Researcher: The target is a hydrogenase maturation protease from Bryobacterales. Its sequence is: MKTIILAIGNSLRRDDGAAHRVLELLESQSGVFTRSLLQLAPEQSEEIAPARIVVFVDADIEPGPPRIERLPRGDPPPRSPLAHSLRPAEVVALARSLFHFTGQAYVCRVPGADFSEGEGLSGTASRNAIRAAELLRDLLYTPESR

The starting minibinder is: MSLKEKLLKKYDELQPEGIEEGLEKFSDNEEVKEKFRIFTRFPREQQIALGEFLEKVEGMEEKFDKYLK

The two are predicted to dock like this:
Amino acid sequence: MKTIILAIGNSLRRDDGAAHRVLELLESQSGVFTRSLLQLAPEQSEEIAPARIVVFVDADIEPGPPRIERLPRGDPPPRSPLAHSLRPAEVVALARSLFHFTGQAYVCRVPGADFSEGEGLSGTASRNAIRAAELLRDLLYTPESR
Amino acid sequence: MSLKEKLLKKYDELQPEGIEEGLEKFSDNEEVKEKFRIFTRFPREQQIALGEFLEKVEGMEEKFDKYLK
């Protein structure tokens, strides 16, 4: 079983880097591959294709607890023409369409409190990254039924 | 014409009213529309990046020629 975890965010925008901290908190595991990215690009669609589970970890500007949500299989909704990067659902849709991805896809949201220019996480983002790592461990260690 | 140029040309042929509406006017084939719908939702910068990536994937041009005509 192959799991791929992609952490996305800009570490020069404070809590927008929270996902990278989540990966730092995970210990190395057989069959689990992690990668830190600034943003998603079409290449991720080929990269994730062999995985049975893919998790996108991303900071969230909305307050609340961290959470893991399953991505729906439908088409992603339209988006602003000013966007610069692909969304997780778009990467997954490409992977299904072009590279035969058949796995399950999830988004792990890591709420932050400070997205100003600069490095370093707020206390809120740091605590949420710890909790998000716990959620990921539970997802990865939970006995699976297929 | 390169795969990137073919894709960008198709995007440029879309109507100003919207990408979804333009794609429907360009092709009556539902399979073609479904395969390209994801691409039409991308910002221009990502449409270019996708084209450049797909040019590096062996066999991808032939696959897209099947879906275009």
């Amino acid at each position: 079983m192959k799991t791929i975890i992609l952490a996305i965010g800009n570490s020069l925008r404070r809590d927008d880097g929270a996902a990278h901290r989540v990966l730092e908190l995970l210990e190395s595991q057989s069959g689990v591959f992690t990668r830190s990215l600034l943003q998603l690009a079409p290449e991720q669609s080929e990269e994730i294709a062999p995985a049975r589970i893919v998790v996108f970890v991303d900071a969230d500007i909305e307050p609340g607890p961290p959470r893991i949500e399953r991505l729906p299989r439908g088409d992603p909704p339209p988006r602003s023409p000013l966007a610069h990067s692909l969304r997780p659902a778009e990467v997954v849709a490409l992977a299904r369409s072009l590279f035969h991805f058949t796995g399950q896809a999830y988004v792990c949201r890591v709420p932050g409190a400070d997205f100003s220019e600069g490095e370093g996480l707020s206390g809120t983002a740091s605590r949420n990254a710890i909790r998000a790592a716990e959620l990921l461990r539970d997802l990865l260690y939970t006995p699976e039924s297929r | 014409m390169s795969l990137k140029e073919k894709l960008l040309k198709k995007y440029d042929e879309l109507q100003p009213e919207g990408i979804e509406e333009g794609l429907e006017k360009f092709s009556d084939n539902e399979e073609v529309k479904e395969k390209f719908r994801i691409f039409t939702r991308f910002p221009r910068e990502q449409q270019i990046a996708l084209g450049e990536f797909l040019e590096k994937v062996e066999g991808m041009e032939e696959k897209f020629d099947k879906y275009l005509k």

Where is the site?

Modeller: It spans the target's helical stretches around Pro42 and Leu94 and the loops nearby. All structures and binding effects here are computed estimates, untested by experiment.

Researcher: What does lysine in place of the binder's loop residue Phe42 do?

Modeller: Predicted binding is weaker. Neither version settles into a reliable position on the target, so contacts cannot explain the result.

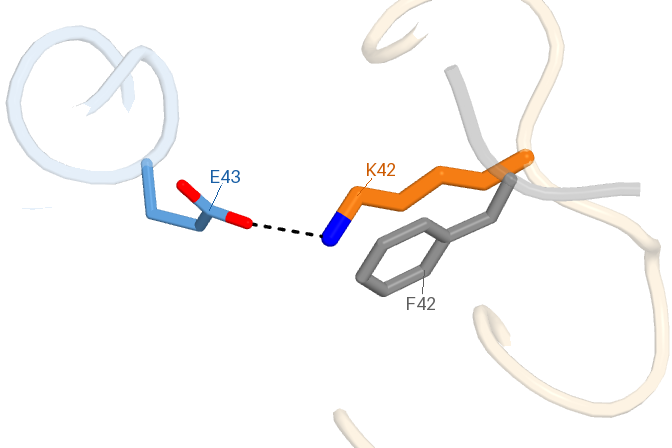
Lysine replacing Phe42 near target Glu43, with the old side chain gray, the new one orange and target residues blue. Here and below, any dashes link polar atoms that lie close in one sampled model; the discussion ignores those that don't recur across predictions.

Researcher: And asparagine in place of Phe53, in helix 4?

Modeller: That also weakens predicted binding. A large aromatic group becomes small and polar, but the docking is uncertain before and after.

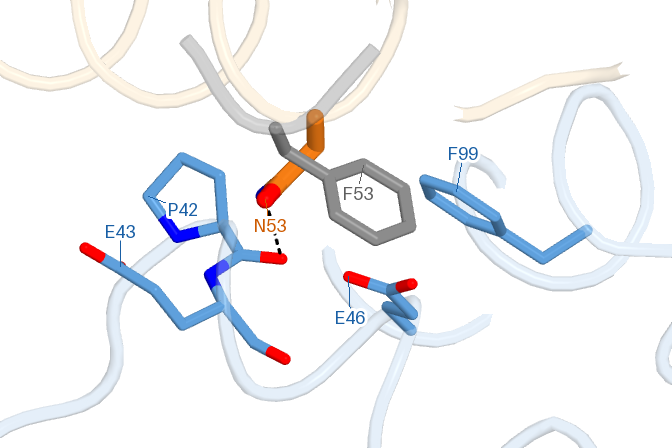
Asparagine replacing Phe53, with target Pro42, Glu43, Glu46 and Phe99.

Researcher: What about tryptophan in place of Pro43, in the loop?

Modeller: Binding is predicted to be weaker, and the placement remains unresolved. Proline may help shape this loop, though that is conjecture.

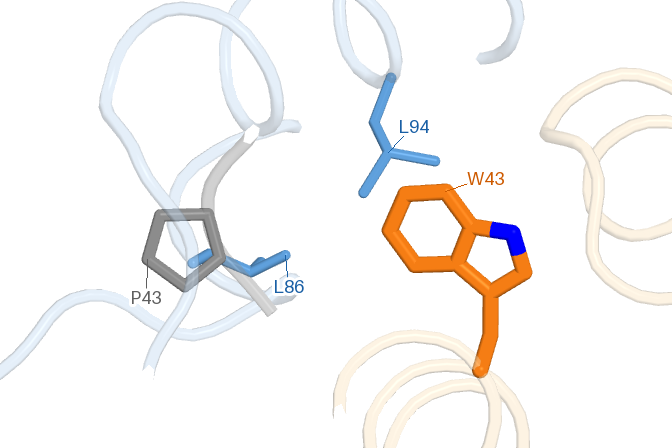
Tryptophan replacing Pro43, with target Leu86 and Leu94.

Researcher: How does tyrosine in place of Phe42 fare?

Modeller: It gives weaker predicted binding, again without a dependable pose. Both replacements here add polarity, so this position may prefer a purely hydrophobic side chain.

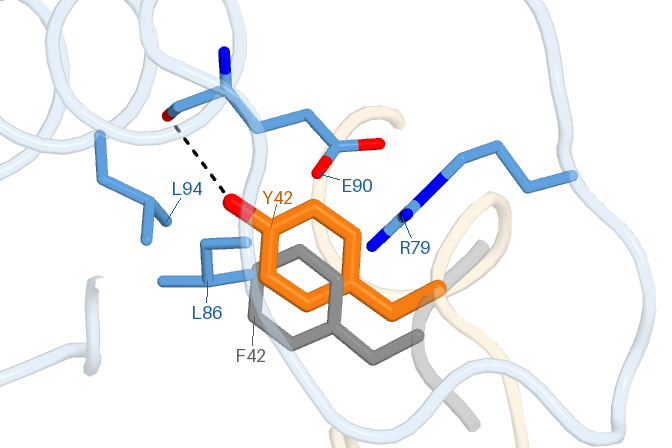
Tyrosine replacing Phe42, with target Arg79, Leu86, Glu90 and Leu94.

Researcher: Next is leucine in place of Tyr11, in helix 1.

Modeller: Predicted binding is stronger, and the binder now adopts a defined pose. Leu11 makes no consistent contact with the target, so the effect is presumably indirect, perhaps through the binder's own packing. This becomes the parent sequence for the next step.

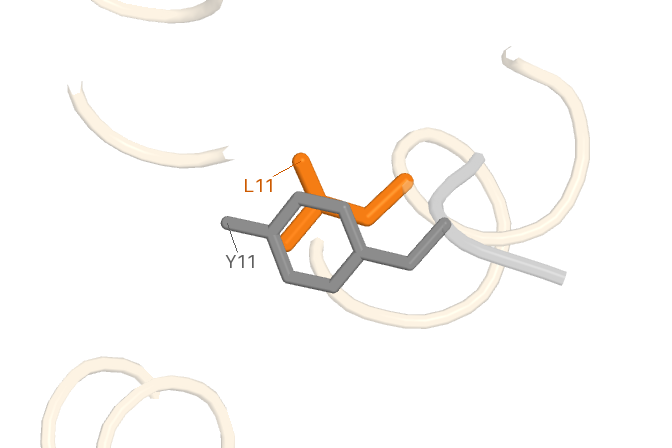
Leucine replacing Tyr11, with no target residue close enough to draw.

Researcher: What happens with leucine in place of Met60, in helix 5?

Modeller: Modelled binding is weaker, so methionine stays. Met60 has no lasting target contact in this parent, yet the pose becomes uncertain with leucine. The contacts offer no reason.

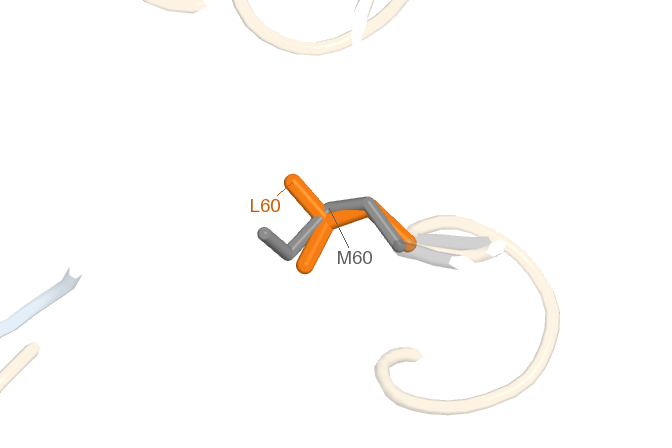
Leucine replacing Met60, with no target residue within drawing range.

Researcher: And lysine in place of Glu45, in helix 4?

Modeller: The prediction is weaker binding. Glutamate rests against the target's His84 and hydrogen-bonds to it, while lysine keeps only the packing. The lost bond may matter, and a new contact between binder Pro43 and target Pro81 does not compensate.

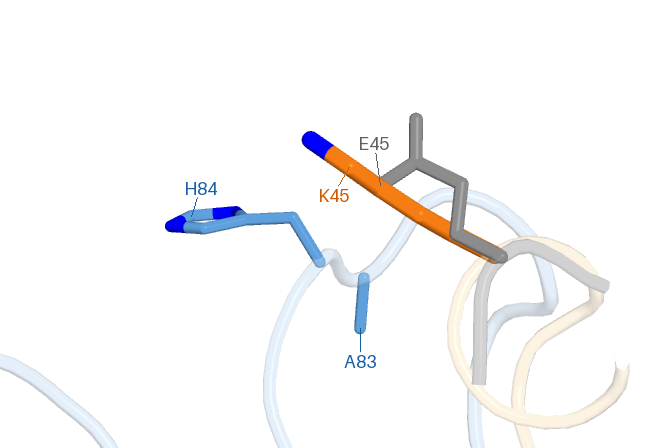
Lysine replacing Glu45, with target Ala83 and His84.

Researcher: What about phenylalanine in place of Leu50, in the same helix?

Modeller: Predicted binding is far weaker. Leucine nestles against the target's Pro42 and Leu94, whereas phenylalanine leaves the binder without a trustworthy placement. The ring may be too bulky there.

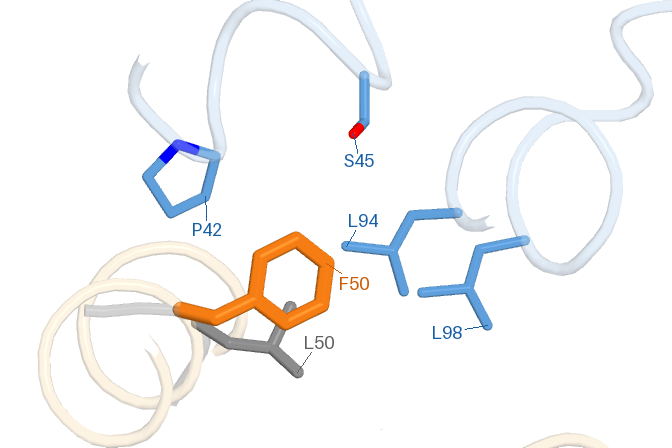
Phenylalanine replacing Leu50, with target Pro42, Ser45, Leu94 and Leu98.

Researcher: How about leucine in place of Ile38, in helix 3?

Modeller: Much stronger binding is predicted, and the mutation joins the parent sequence. Isoleucine touches the target's Ala93, while leucine also reaches Pro76 and Leu94. Branching farther from the backbone seems to suit this nonpolar patch. Binder Glu34 also no longer sits near target Asp75, which may relieve repulsion between their negative charges.

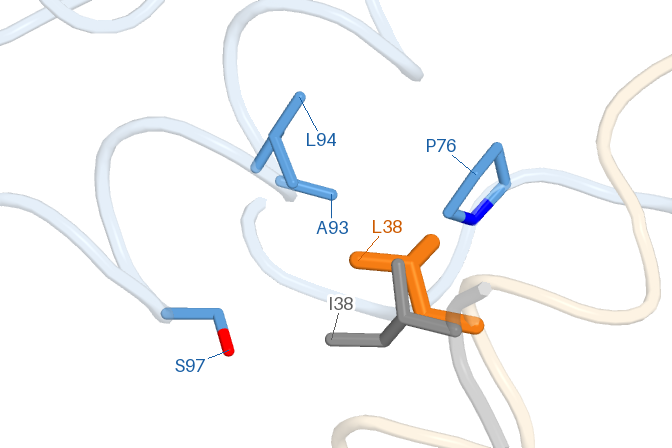
Leucine replacing Ile38, with target Pro76, Ala93, Leu94 and Ser97.

Researcher: What does leucine in place of Phe64, in helix 5, do?

Modeller: It weakens predicted binding. The phenylalanine ring lies against the target's Leu98, and the shorter leucine apparently cannot hold that contact. Binder Met60 also loses touch with target Phe99.

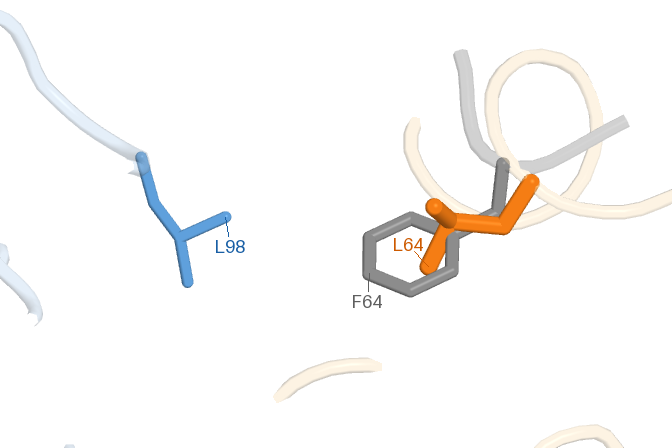
Leucine replacing Phe64, with target Leu98.

Researcher: And alanine in place of Glu45?

Modeller: Predicted binding is essentially unchanged, and the parent stands. Here glutamate only leans on the target's His84, and alanine just grazes it and Ala83. Binder Leu38 loses target Pro76, binder Pro43 loses target Arg79, and binder Arg41 loses its salt bridge to target Asp75. These contacts seem dispensable, and lysine's earlier cost may owe more to its charge or length than to a missing bond.

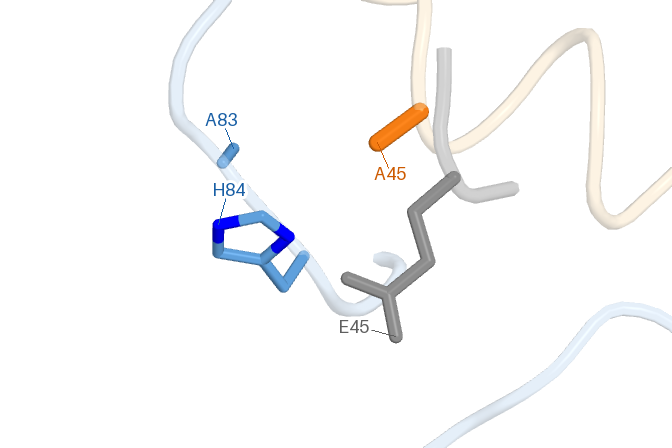
Alanine replacing Glu45, with target Ala83 and His84.

Researcher: What comes of methionine in place of Leu50?

Modeller: Binding is modelled as much weaker. Methionine meets the same target residues, Pro42 and Leu94, though binder Met60 parts from target Phe99. Leucine's compact, branched shape may seat the helix better than a flexible chain does.

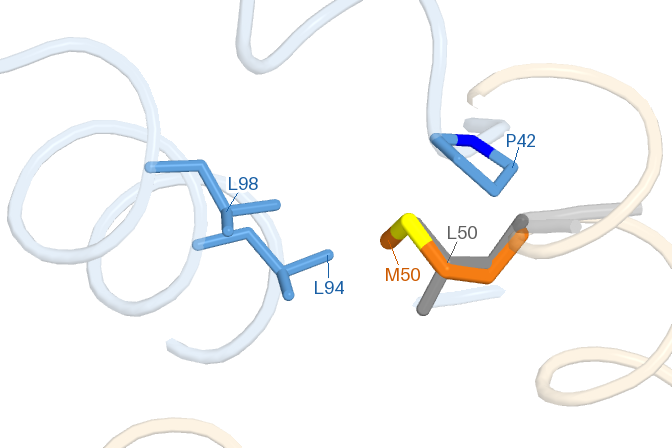
Methionine replacing Leu50, with target Pro42, Leu94 and Leu98.

Researcher: And phenylalanine in place of Leu50, now that the parent carries Leu38?

Modeller: Once more, predicted binding is far weaker. Leucine's fit against the target's Pro42 and Leu94 gives way to an ill-defined pose. With the methionine result, this suggests that shape matters here as well as hydrophobicity.

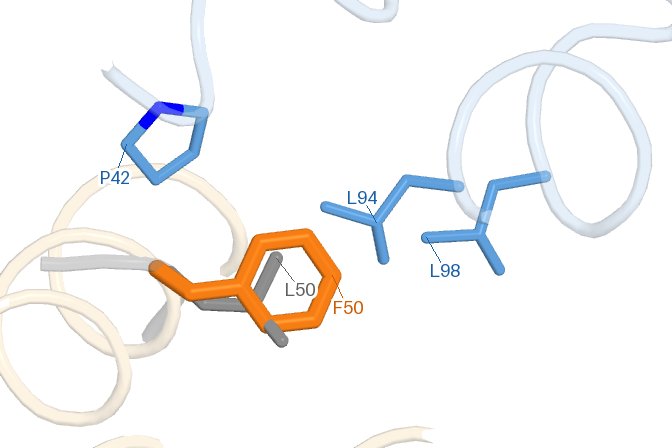
Phenylalanine replacing Leu50, with target Pro42, Leu94 and Leu98.

Researcher: The next step pairs serine in place of Thr40 with asparagine in place of Arg41, both in helix 3.

Modeller: Together they make predicted binding stronger, and both are carried forward. Neither residue at position 40 engages the target consistently. Arginine's packing and salt bridge with target Asp75 give way to a hydrogen bond from asparagine to the backbone of target Pro77. A short polar side chain may suit that loop, but neither mutation is tested alone, so the credit cannot be divided.

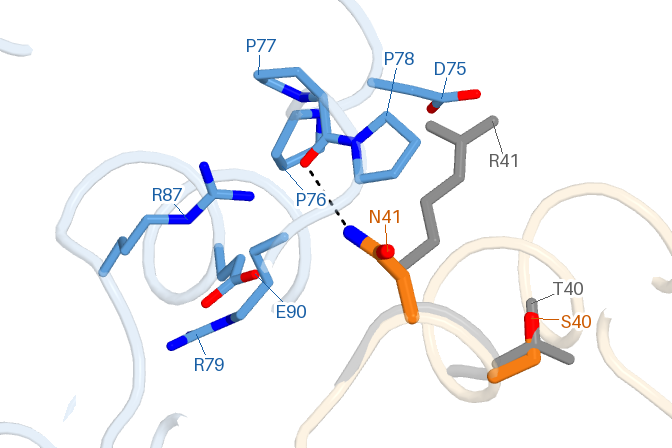
Serine replacing Thr40 and asparagine replacing Arg41, with target Asp75, Pro76, Pro77 and neighbors.

Researcher: What about phenylalanine in place of Leu38?

Modeller: Far weaker binding is expected. The ring keeps leucine's contacts with the target's Pro76, Ala93 and Leu94, and adds Glu90. However, binder Glu34 is back near target Asp75, and binder Phe64 leaves target Leu98. The extra bulk probably shifts the binder, so a local gain costs contact elsewhere.

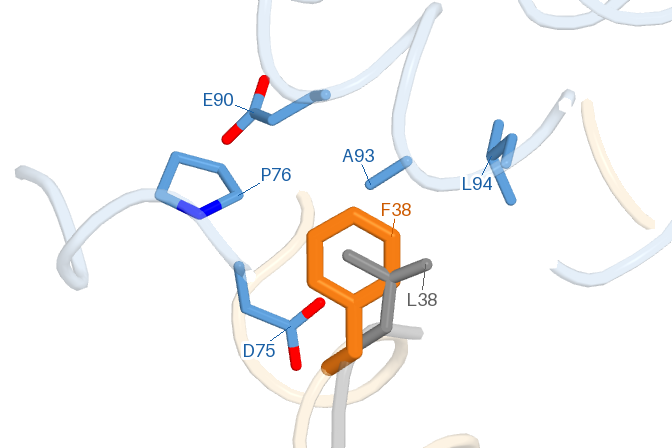
Phenylalanine replacing Leu38, with target Pro76, Glu90, Ala93 and Leu94.

Researcher: How does leucine in place of Met60 fare in this parent?

Modeller: This time predicted binding is stronger, and leucine is kept. Both side chains sit against the target's Phe99, while binder Phe39 loses contact with target Leu98, so the contacts alone do not explain the gain. Position 60 had no steady partner when this mutation first appeared, so leucine may help only once it meets Phe99.

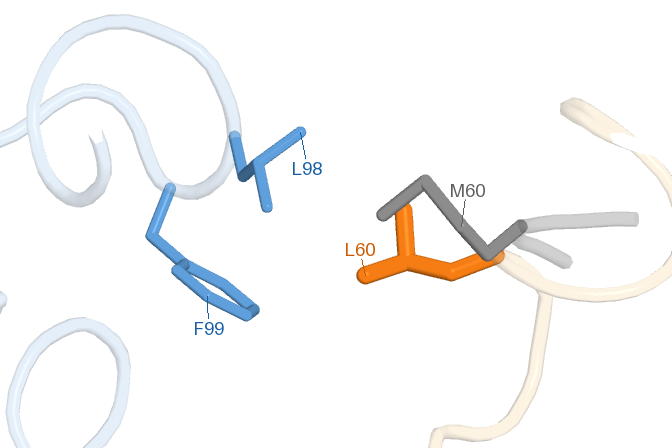
Leucine replacing Met60, with target Leu98 and Phe99.

Researcher: And tyrosine in place of Phe53?

Modeller: Predicted binding is much weaker. Both rings contact the target's Pro42, Glu43, Glu46 and Phe99, and tyrosine adds a hydrogen bond to Glu46. Removing water from the hydroxyl and the acid may cost more than that bond returns. The earlier asparagine result also fits a preference for a nonpolar ring.

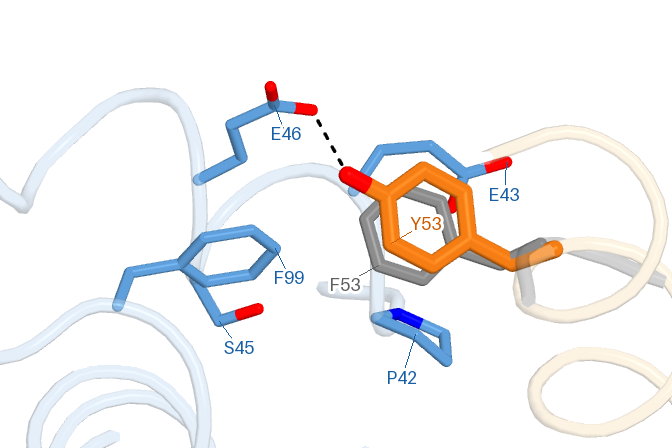
Tyrosine replacing Phe53, with target Pro42, Glu43, Glu46 and Phe99.

Researcher: What does leucine in place of Phe64 do in the current parent?

Modeller: It leaves predicted binding far weaker. As before, phenylalanine reaches the target's Leu98 and leucine has no lasting contact, suggesting that the ring's reach is needed.

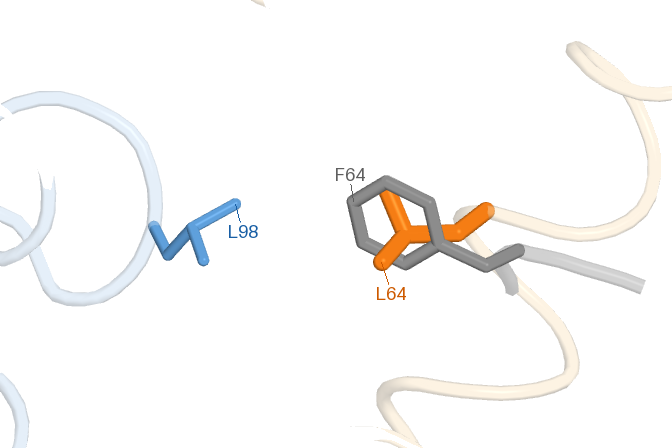
Leucine replacing Phe64, beside target Leu98.

Researcher: Which design is best overall?

Modeller: The one carrying Leu11, Leu38, Ser40, Asn41 and Leu60. Its predicted binding is far stronger than the starting design's, with a confidently modelled interface. Its sequence is: MSLKEKLLKKLDELQPEGIEEGLEKFSDNEEVKEKFRLFSNFPREQQIALGEFLEKVEGLEEKFDKYLK

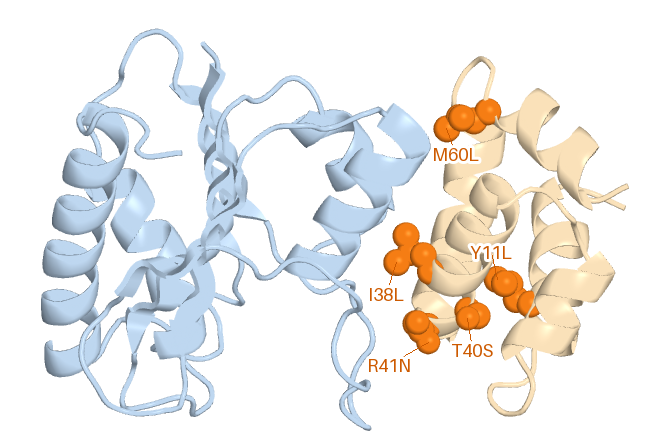
The final complex, with the target pale blue, the binder pale orange and the changed side chains as orange spheres.

Researcher: So what does this target want from a binder?

Modeller: The predictions favor closely fitted nonpolar side chains over its hydrophobic patch. Binder Leu38 covers target Ala93 and Leu94, and binder Leu50 covers target Pro42 and Leu94. Binder Phe42 lies across target Leu86, Glu90 and Leu94, while binder Phe39 also meets Leu94. The binder's Phe53, Val57 and Leu60 gather around target Phe99, and its Phe64 reaches target Leu98.

At the loops, binder Pro43 rests on target Arg79 and Ala83, and binder Gln46 hydrogen-bonds to the backbone of target His84, though no step varies that glutamine. Binder position 45 tolerates alanine, and Leu11 seems to help from outside the interface.

The predictions argue against phenylalanine at binder positions 38 and 50, methionine at 50, lysine at 45, polar groups at 42 and 53, tryptophan at 43 and shortening Phe64 to leucine. They favor leucine at 38 and 50 and phenylalanine at 42, 53 and 64, with fit counting for more than an added contact or hydrogen bond.